# Designing a minibinder against ribonuclease VapC

The target is ribonuclease VapC from Intrasporangiaceae.

Target sequence: MIVLDASALVDVLVDAPTRLSIEEHLRSADEVLAPELLLIEAASALWRLQRGDLLTEADASEGVSALQRFPVTLVSHDLLLDHAWQLRHSHRITDAFYVALAAHLRVPLLTTDYRLARGVAGVSVISIA

Starting binder sequence: GPDFDEDDPNFLDRAEAFFEEKFGDEDDDSKFAKAARNFIKRYNDFKDGGGDEDEEDLRFIARDILRYFQRQ

A model of the two together, with the target as the first chain:
Amino acid sequence: MIVLDASALVDVLVDAPTRLSIEEHLRSADEVLAPELLLIEAASALWRLQRGDLLTEADASEGVSALQRFPVTLVSHDLLLDHAWQLRHSHRITDAFYVALAAHLRVPLLTTDYRLARGVAGVSVISIA
Amino acid sequence: GPDFDEDDPNFLDRAEAFFEEKFGDEDDDSKFAKAARNFIKRYNDFKDGGGDEDEEDLRFIARDILRYFQRQ
Repeated sequence: MIVLDASALVDVLVDAPTRLSIEEHLRSADEVLAPELLLIEAASALWRLQRGDLLTEADASEGVSALQRFPVTLVSHDLLLDHAWQLRHSHRITDAFYVALAAHLRVPLLTTDYRLARGVAGVSVISIA
Repeated sequence: GPDFDEDDPNFLDRAEAFFEEKFGDEDDDSKFAKAARNFIKRYNDFKDGGGDEDEEDLRFIARDILRYFQRQ
């Protein structure tokens, strides 16, 4: 099992140079999990890429369609909130949900965000550059 | 590609300077040149107390342009 961060998922959705490395880690895992907020963060990132003129409207819409079909198990925030709150001094509250999930499951966290890779005690982080 | 640290308090100023140098040719109509020029306008609006984007949005926009530029 592996926990997927929004930054890594967005790289797959937009065919970034990191895509193949990310997909290799996902293929090697029996199950891919994330907090429910993954959908919100990925959609926000796609919209930002469109506003920044790095995606056309058609590409961004295709990215959202691919996001809806992406094979990921979404975990309810209710199960994660208490632990995520305890992490608020070390992480952004949104990142803390991914860290809390990876900690509860005792599995690696896959990300391309170096801020999420830093200072994570007790969680194995796979940081793709 | 350039080595940019998003946590650098000067990140937005450094990104702007890089975009002006790399994409300063007004005849360059590539999508990265257009995105970079649009970023410069948005960042100037932000510095003047205007615009629709906050600082975090601008950091993500600049990061995305820098990060995906190498795909060109």

Every structure here is a prediction, and every verdict on binding is computed from those structures rather than measured.

## Round 1: A35→V

Is the A35→V variant predicted to bind less or more avidly than the running best, the starting design?

Result: Less avidly. Valine adds bulk to the binder's second helix, but neither design settles into a reliable pose, so contacts cannot explain the decline.

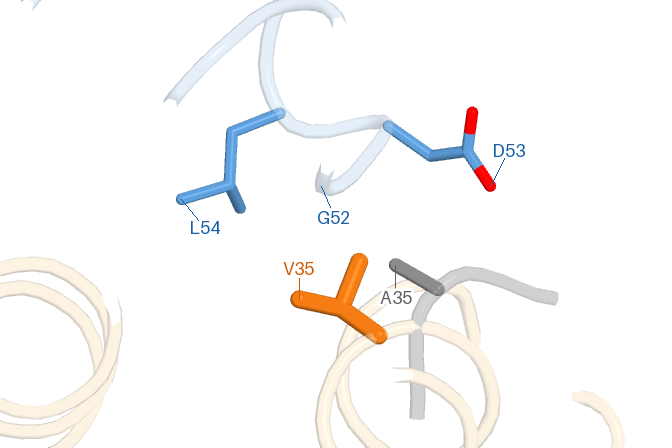
A35→V near target G52, D53 and L54, with the old side chain gray, the new one orange and target residues blue. In every panel, a dashed line is a polar contact in that particular model; the text follows the consensus of the predictions, so the two can differ.

## Round 2: I65→F

Does I65→F favour predicted binding or disfavour it?

Result: Disfavours it. An aromatic ring replaces a branched side chain in the binder's third helix, and the binder's placement remains uncertain.

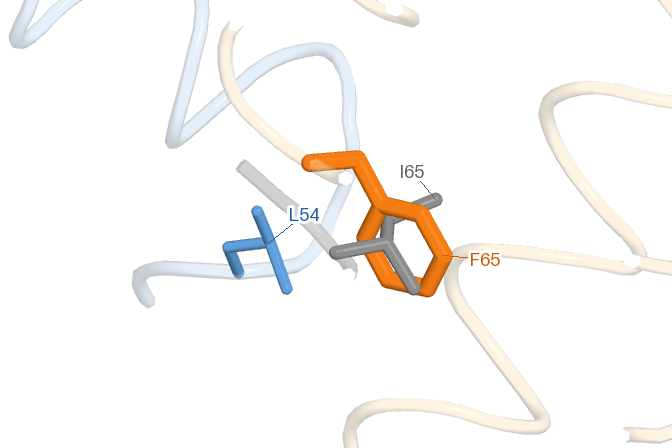
I65→F beside target L54.

## Round 3: R42→E

If you tried R42→E, what would you expect for modelled binding?

Result: A decline. This reverses a charge in the second helix, but without a trustworthy pose we cannot blame any particular interaction.

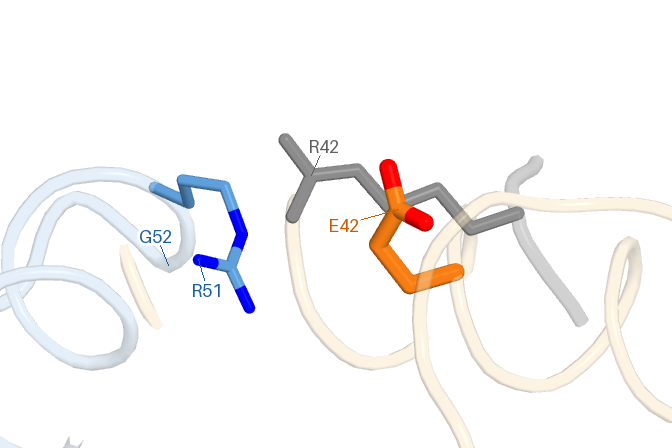
R42→E with target R51 and G52.

## Round 4: R42→H

Should the R42→H variant bind less or more avidly in the model?

Result: Less avidly. Histidine is shorter and mostly neutral, and it too leaves the docking unresolved.

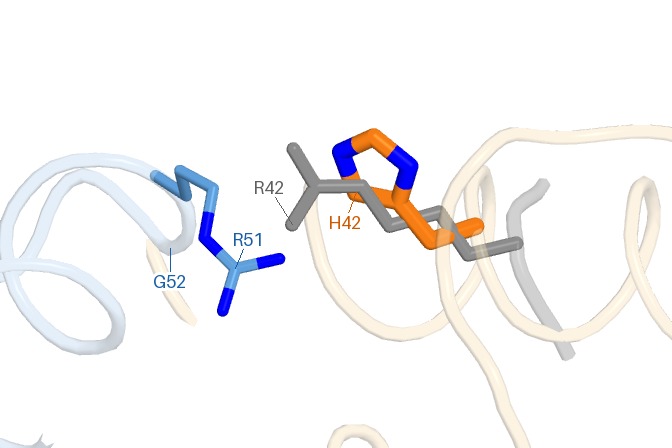
R42→H with target R51 and G52.

## Round 5: I65→P

Does I65→P help or hinder predicted binding?

Result: Hinders it. Proline tends to disrupt helices and may do so in the third, though there is no dependable complex to check.

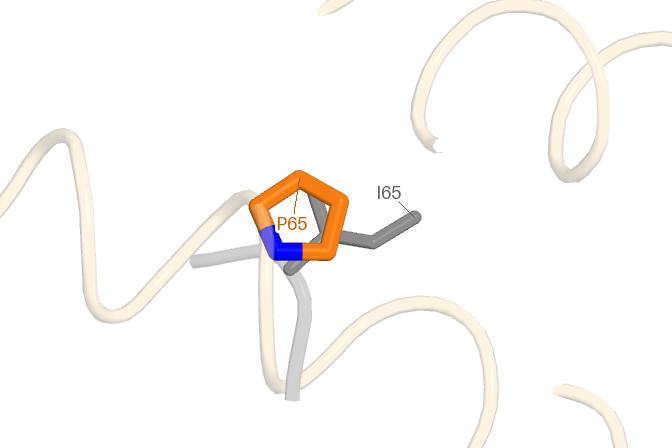
I65→P, with the old binder laid onto the new pose and no target residue near enough to draw.

## Round 6: N38→W

What would you anticipate for computed binding with N38→W?

Result: A decline. Trading a small amide in the second helix for a large ring produces no clear binding mode.

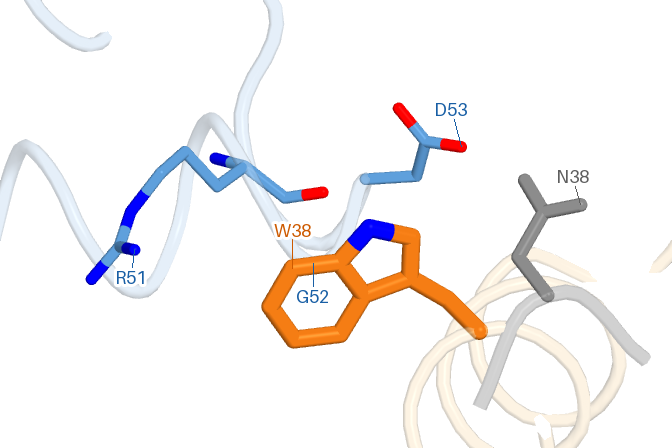
N38→W near target R51, G52 and D53.

## Round 7: Y68→V

Is the Y68→V variant expected to bind less or more avidly than the running best?

Result: Less avidly. The third helix loses a ring and a hydroxyl, but with both poses uncertain, the cause stays open.

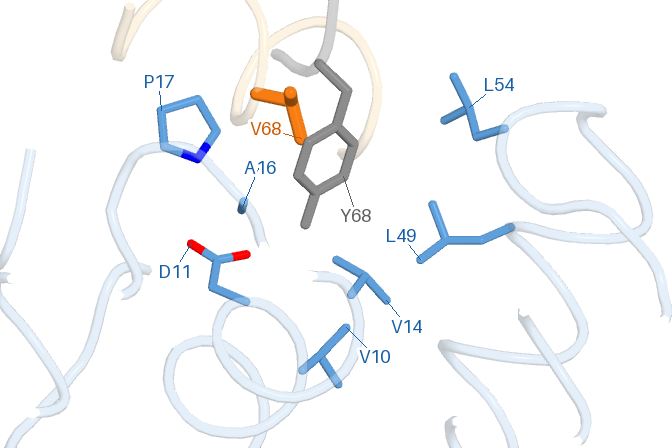
Y68→V among target V10, D11, V14, A16, P17, L49 and L54.

## Round 8: R42→L

Does R42→L favour modelled binding or disfavour it?

Result: Neither, it seems. Hydrophobic leucine does about as well as arginine, again without a settled pose. The starting design remains the running best.

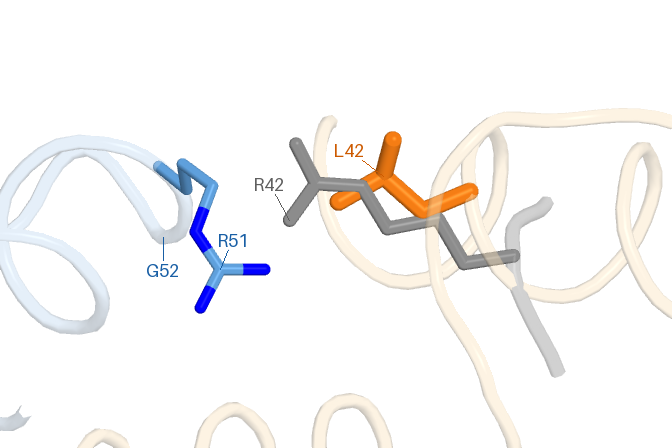
R42→L with target R51 and G52.

## Round 9: R67→N

If you tried R67→N, what predicted outcome would you anticipate?

Result: A decline. A short, neutral amide replaces a long, positive side chain in the third helix, and no reliable contacts emerge to tell us more.

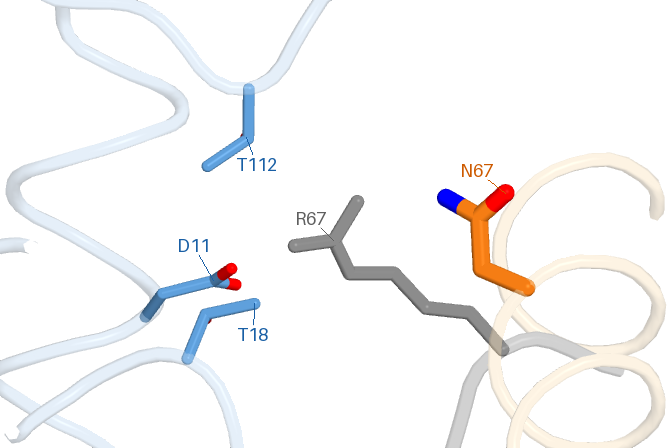
R67→N near target D11, T18 and T112.

## Round 10: R67→Y

Is the R67→Y variant predicted to bind less or more avidly?

Result: More avidly, and it becomes the running best. A credible pose now appears, in which binder Y67 packs against target D11 and hydrogen-bonds to target D11 and T112. Asparagine is also polar yet fared worse, which suggests that tyrosine's reach and packing surface matter alongside its hydroxyl.

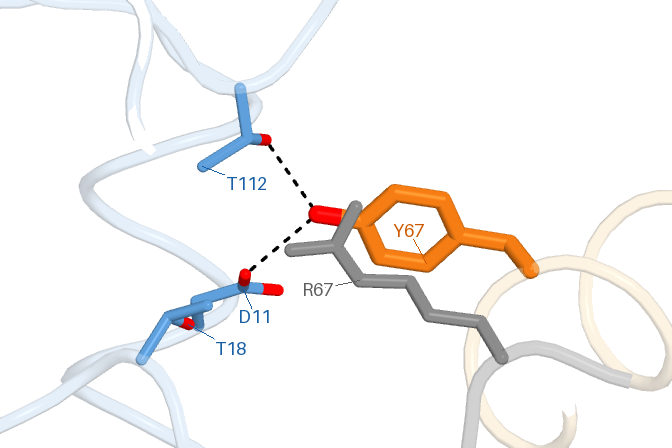
R67→Y near target D11, T18 and T112.

## Round 11: Y68→R

Does Y68→R favour computed binding or disfavour it?

Result: Disfavours it strongly. Binder Y68 hydrogen-bonds to target D11 and rests against target V14, A16 and L49. With arginine, the pose becomes uncertain again. That largely hydrophobic patch probably suits a ring better than a charge.

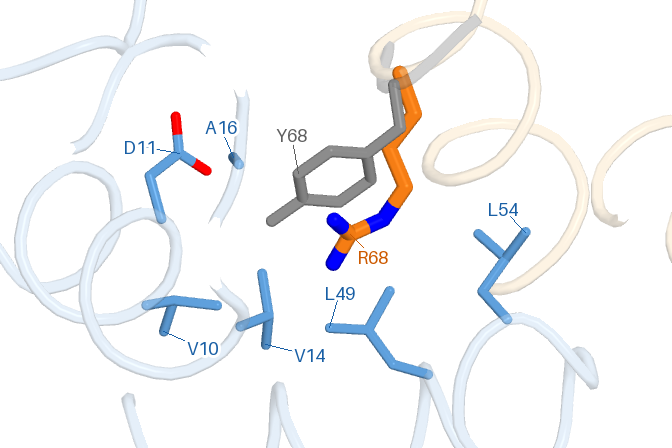
Y68→R, with the variant laid onto the earlier design's pose, among target V10, D11, V14, A16, L49 and L54.

## Round 12: D57→T

What would you expect D57→T to do to modelled binding?

Result: Essentially nothing. Binder D57, in the third helix, forms a salt bridge with target R51, which threonine only grazes. The bridge appears dispensable, but the substitution brings no gain and is not kept.

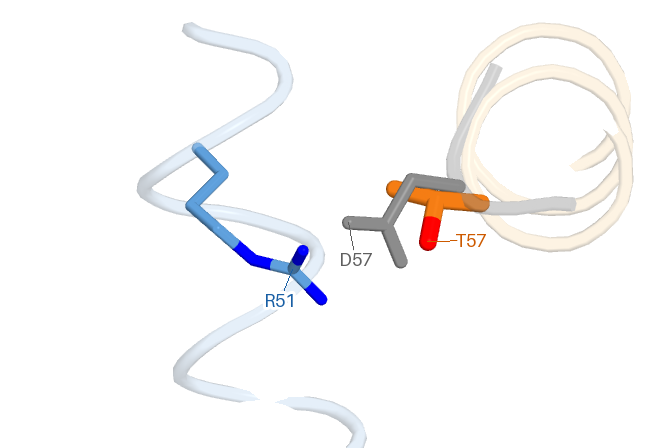
D57→T beside target R51.

## Round 13: R71→L

Should the R71→L variant bind less or more avidly, by prediction?

Result: Far more avidly, so it joins Y67 in the running best. Near the end of the third helix, binder R71 only brushes target P17 and A129, whereas leucine packs against target P17 and T18. The proline ring and threonine methyl plausibly suit a compact, nonpolar partner.

Elsewhere, binder Y68 gains packing on target D11, binder Y67 loses its hydrogen bond to target T112, and binder R42 comes near the like-charged target R51.

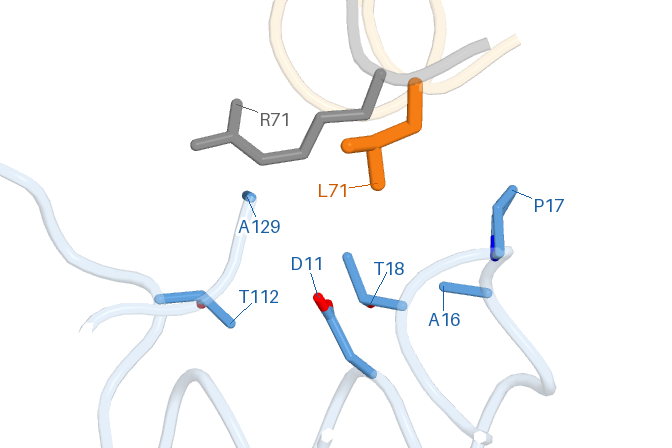
R71→L among target D11, A16, P17, T18, T112 and A129.

## Round 14: Y67→L

Does Y67→L help or hinder predicted binding?

Result: Hinders it greatly. Tyrosine both packs on and hydrogen-bonds to target D11, while leucine leaves no dependable pose. Hydrophobic bulk alone seems insufficient beside this carboxylate.

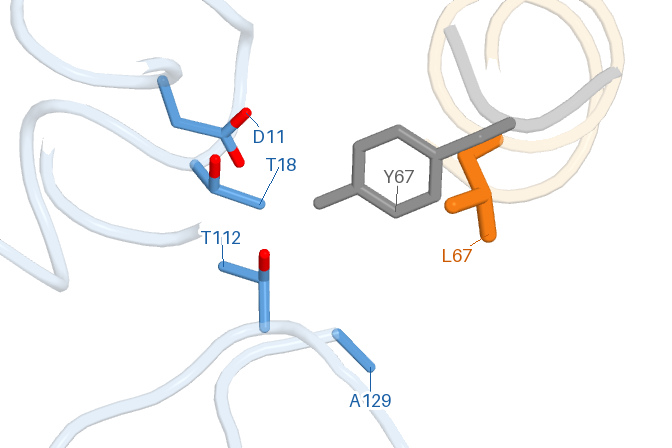
Y67→L near target D11, T18, T112 and A129.

## Round 15: F60→R

If you tried F60→R, what would you anticipate for computed binding?

Result: Essentially no change, and phenylalanine stays. In the third helix, both side chains lie against target R48, although arginine puts a positive charge near target R48 and R92. Meanwhile, binder R42 exchanges its proximity to target R51 for a salt bridge with target D53. These effects may offset each other.

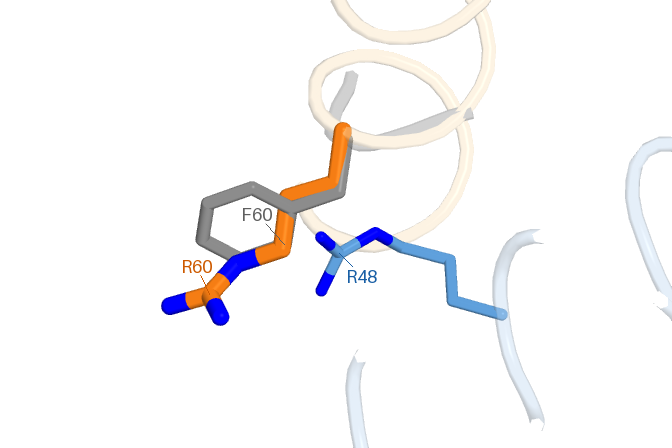
F60→R beside target R48.

## Round 16: D64→N

Is the D64→N variant expected to bind less or more avidly than the running best?

Result: More avidly, and the substitution is carried forward. Binder D64, in the third helix, makes a salt bridge with target R48 and packs on target L49. Asparagine keeps only the packing. Perhaps a neutral amide is easier to bury against leucine.

The second helix also rearranges its contacts. Binder N38 gains a hydrogen bond to the backbone of target R51, as binder R42 loses one, and packs on target G52 and D53. Packing of binder A35 on target D53 and of binder E6 on target R115 is lost. The gain may therefore not be purely local.

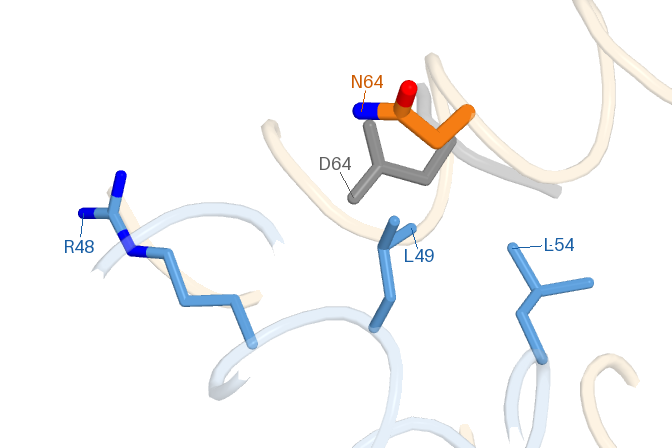
D64→N with target R48, L49 and L54.

## Round 17: Y67→D

Does Y67→D favour modelled binding or disfavour it?

Result: Disfavours it strongly. Tyrosine hydrogen-bonds to target D11 and packs on target D11 and A129, but aspartate holds no lasting contact. It is probably too short, and may be repelled by target D11. Binder Y68 also loses its packing on target D11 and V14. New packing of binder K31 on target L54, and relief of the like-charge pairing between binder R63 and target R115, do not compensate.

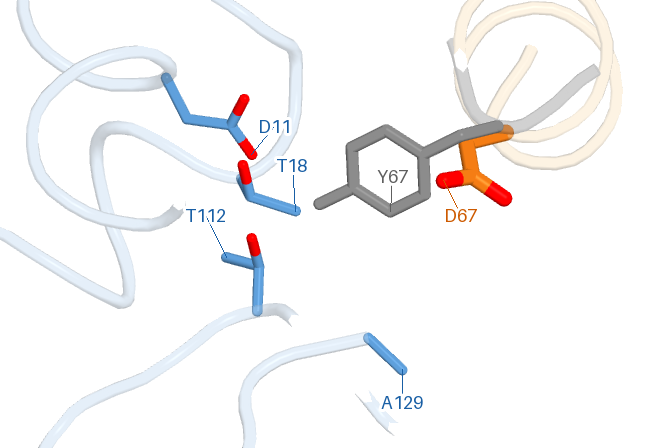
Y67→D near target D11, T18, T112 and A129.

## Round 18: A35→H

What predicted outcome would you anticipate from A35→H?

Result: A steep decline. Binder A35 sits against target L54, and with histidine the binder has no reliable placement. Since valine also fared worse here in the starting design, there may be room only for a small side chain.

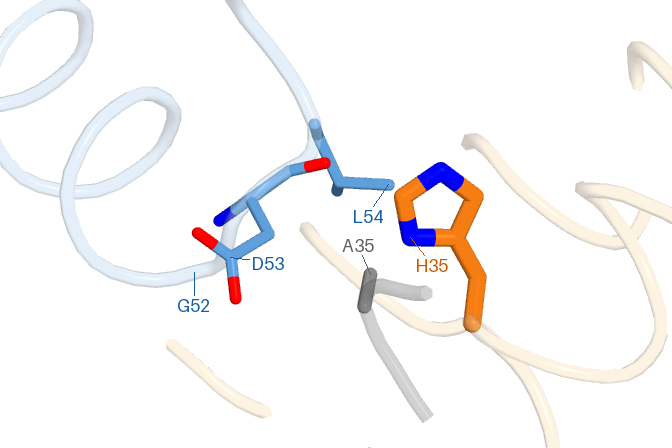
A35→H near target G52, D53 and L54.

## Round 19: K34→A

Is the K34→A variant computed to bind less or more avidly?

Result: About equally avidly, so the running best stands. Lysine and alanine alike make only glancing contact with target D53, suggesting that this second-helix position contributes little.

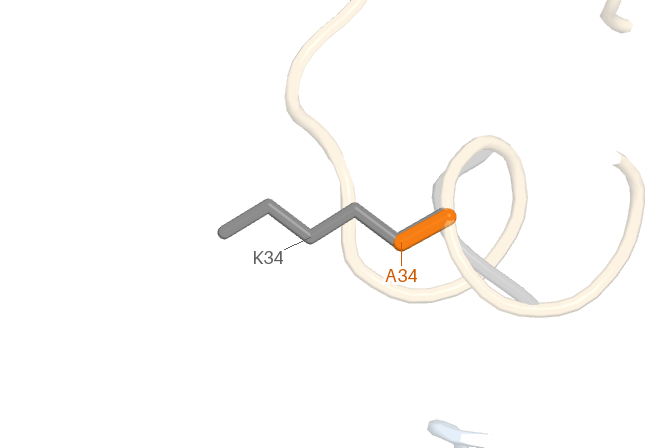
K34→A, with no target residue near enough to draw.

## The overall best

The best design, reached in round 16, carries D64→N + R67→Y + R71→L. Its predicted binding is far better than that of the starting design, and its interface is modelled with confidence.

Final binder sequence: GPDFDEDDPNFLDRAEAFFEEKFGDEDDDSKFAKAARNFIKRYNDFKDGGGDEDEEDLRFIARNILYYFQLQ

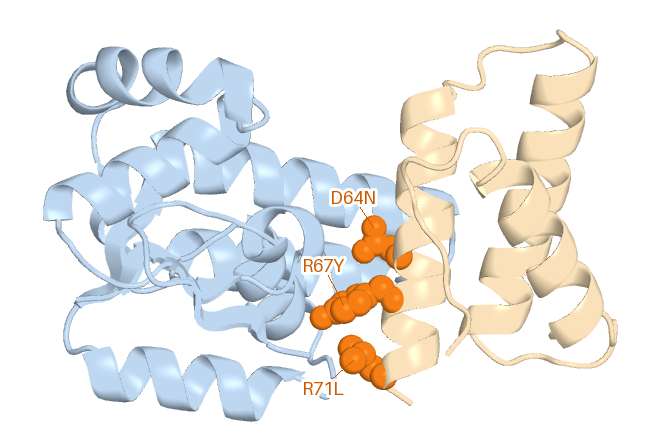
The final complex, with the target pale blue, the binder pale orange and side chains that differ from the start as orange spheres.

## What this target wants from a binder

The predictions favour an interface carried mainly by the binder's third helix. Tyrosines at binder positions 67 and 68 each pack on and hydrogen-bond to target D11, with Y68 also covering target V14, A16 and L54. Position 71 favours nonpolar leucine over arginine against target P17 and T18, and position 64 favours neutral asparagine over aspartate beside target L49.

Binder F32, A35, I61 and I65 gather around target L54, while binder N38 hydrogen-bonds to target D53 and the backbone of target R51. F32 and I61 were never varied, and N38 and I65 only before a pose emerged, so their preferences are less certain. Binder positions 34, 57 and 60 tolerate the substitutions tried.

The predictions argue against enlarging binder A35, replacing either tyrosine or putting proline in the third helix. They also caution against prizing salt bridges for their own sake: losing the one at binder position 57 changes little, and modelled binding improves when the one at position 64 goes.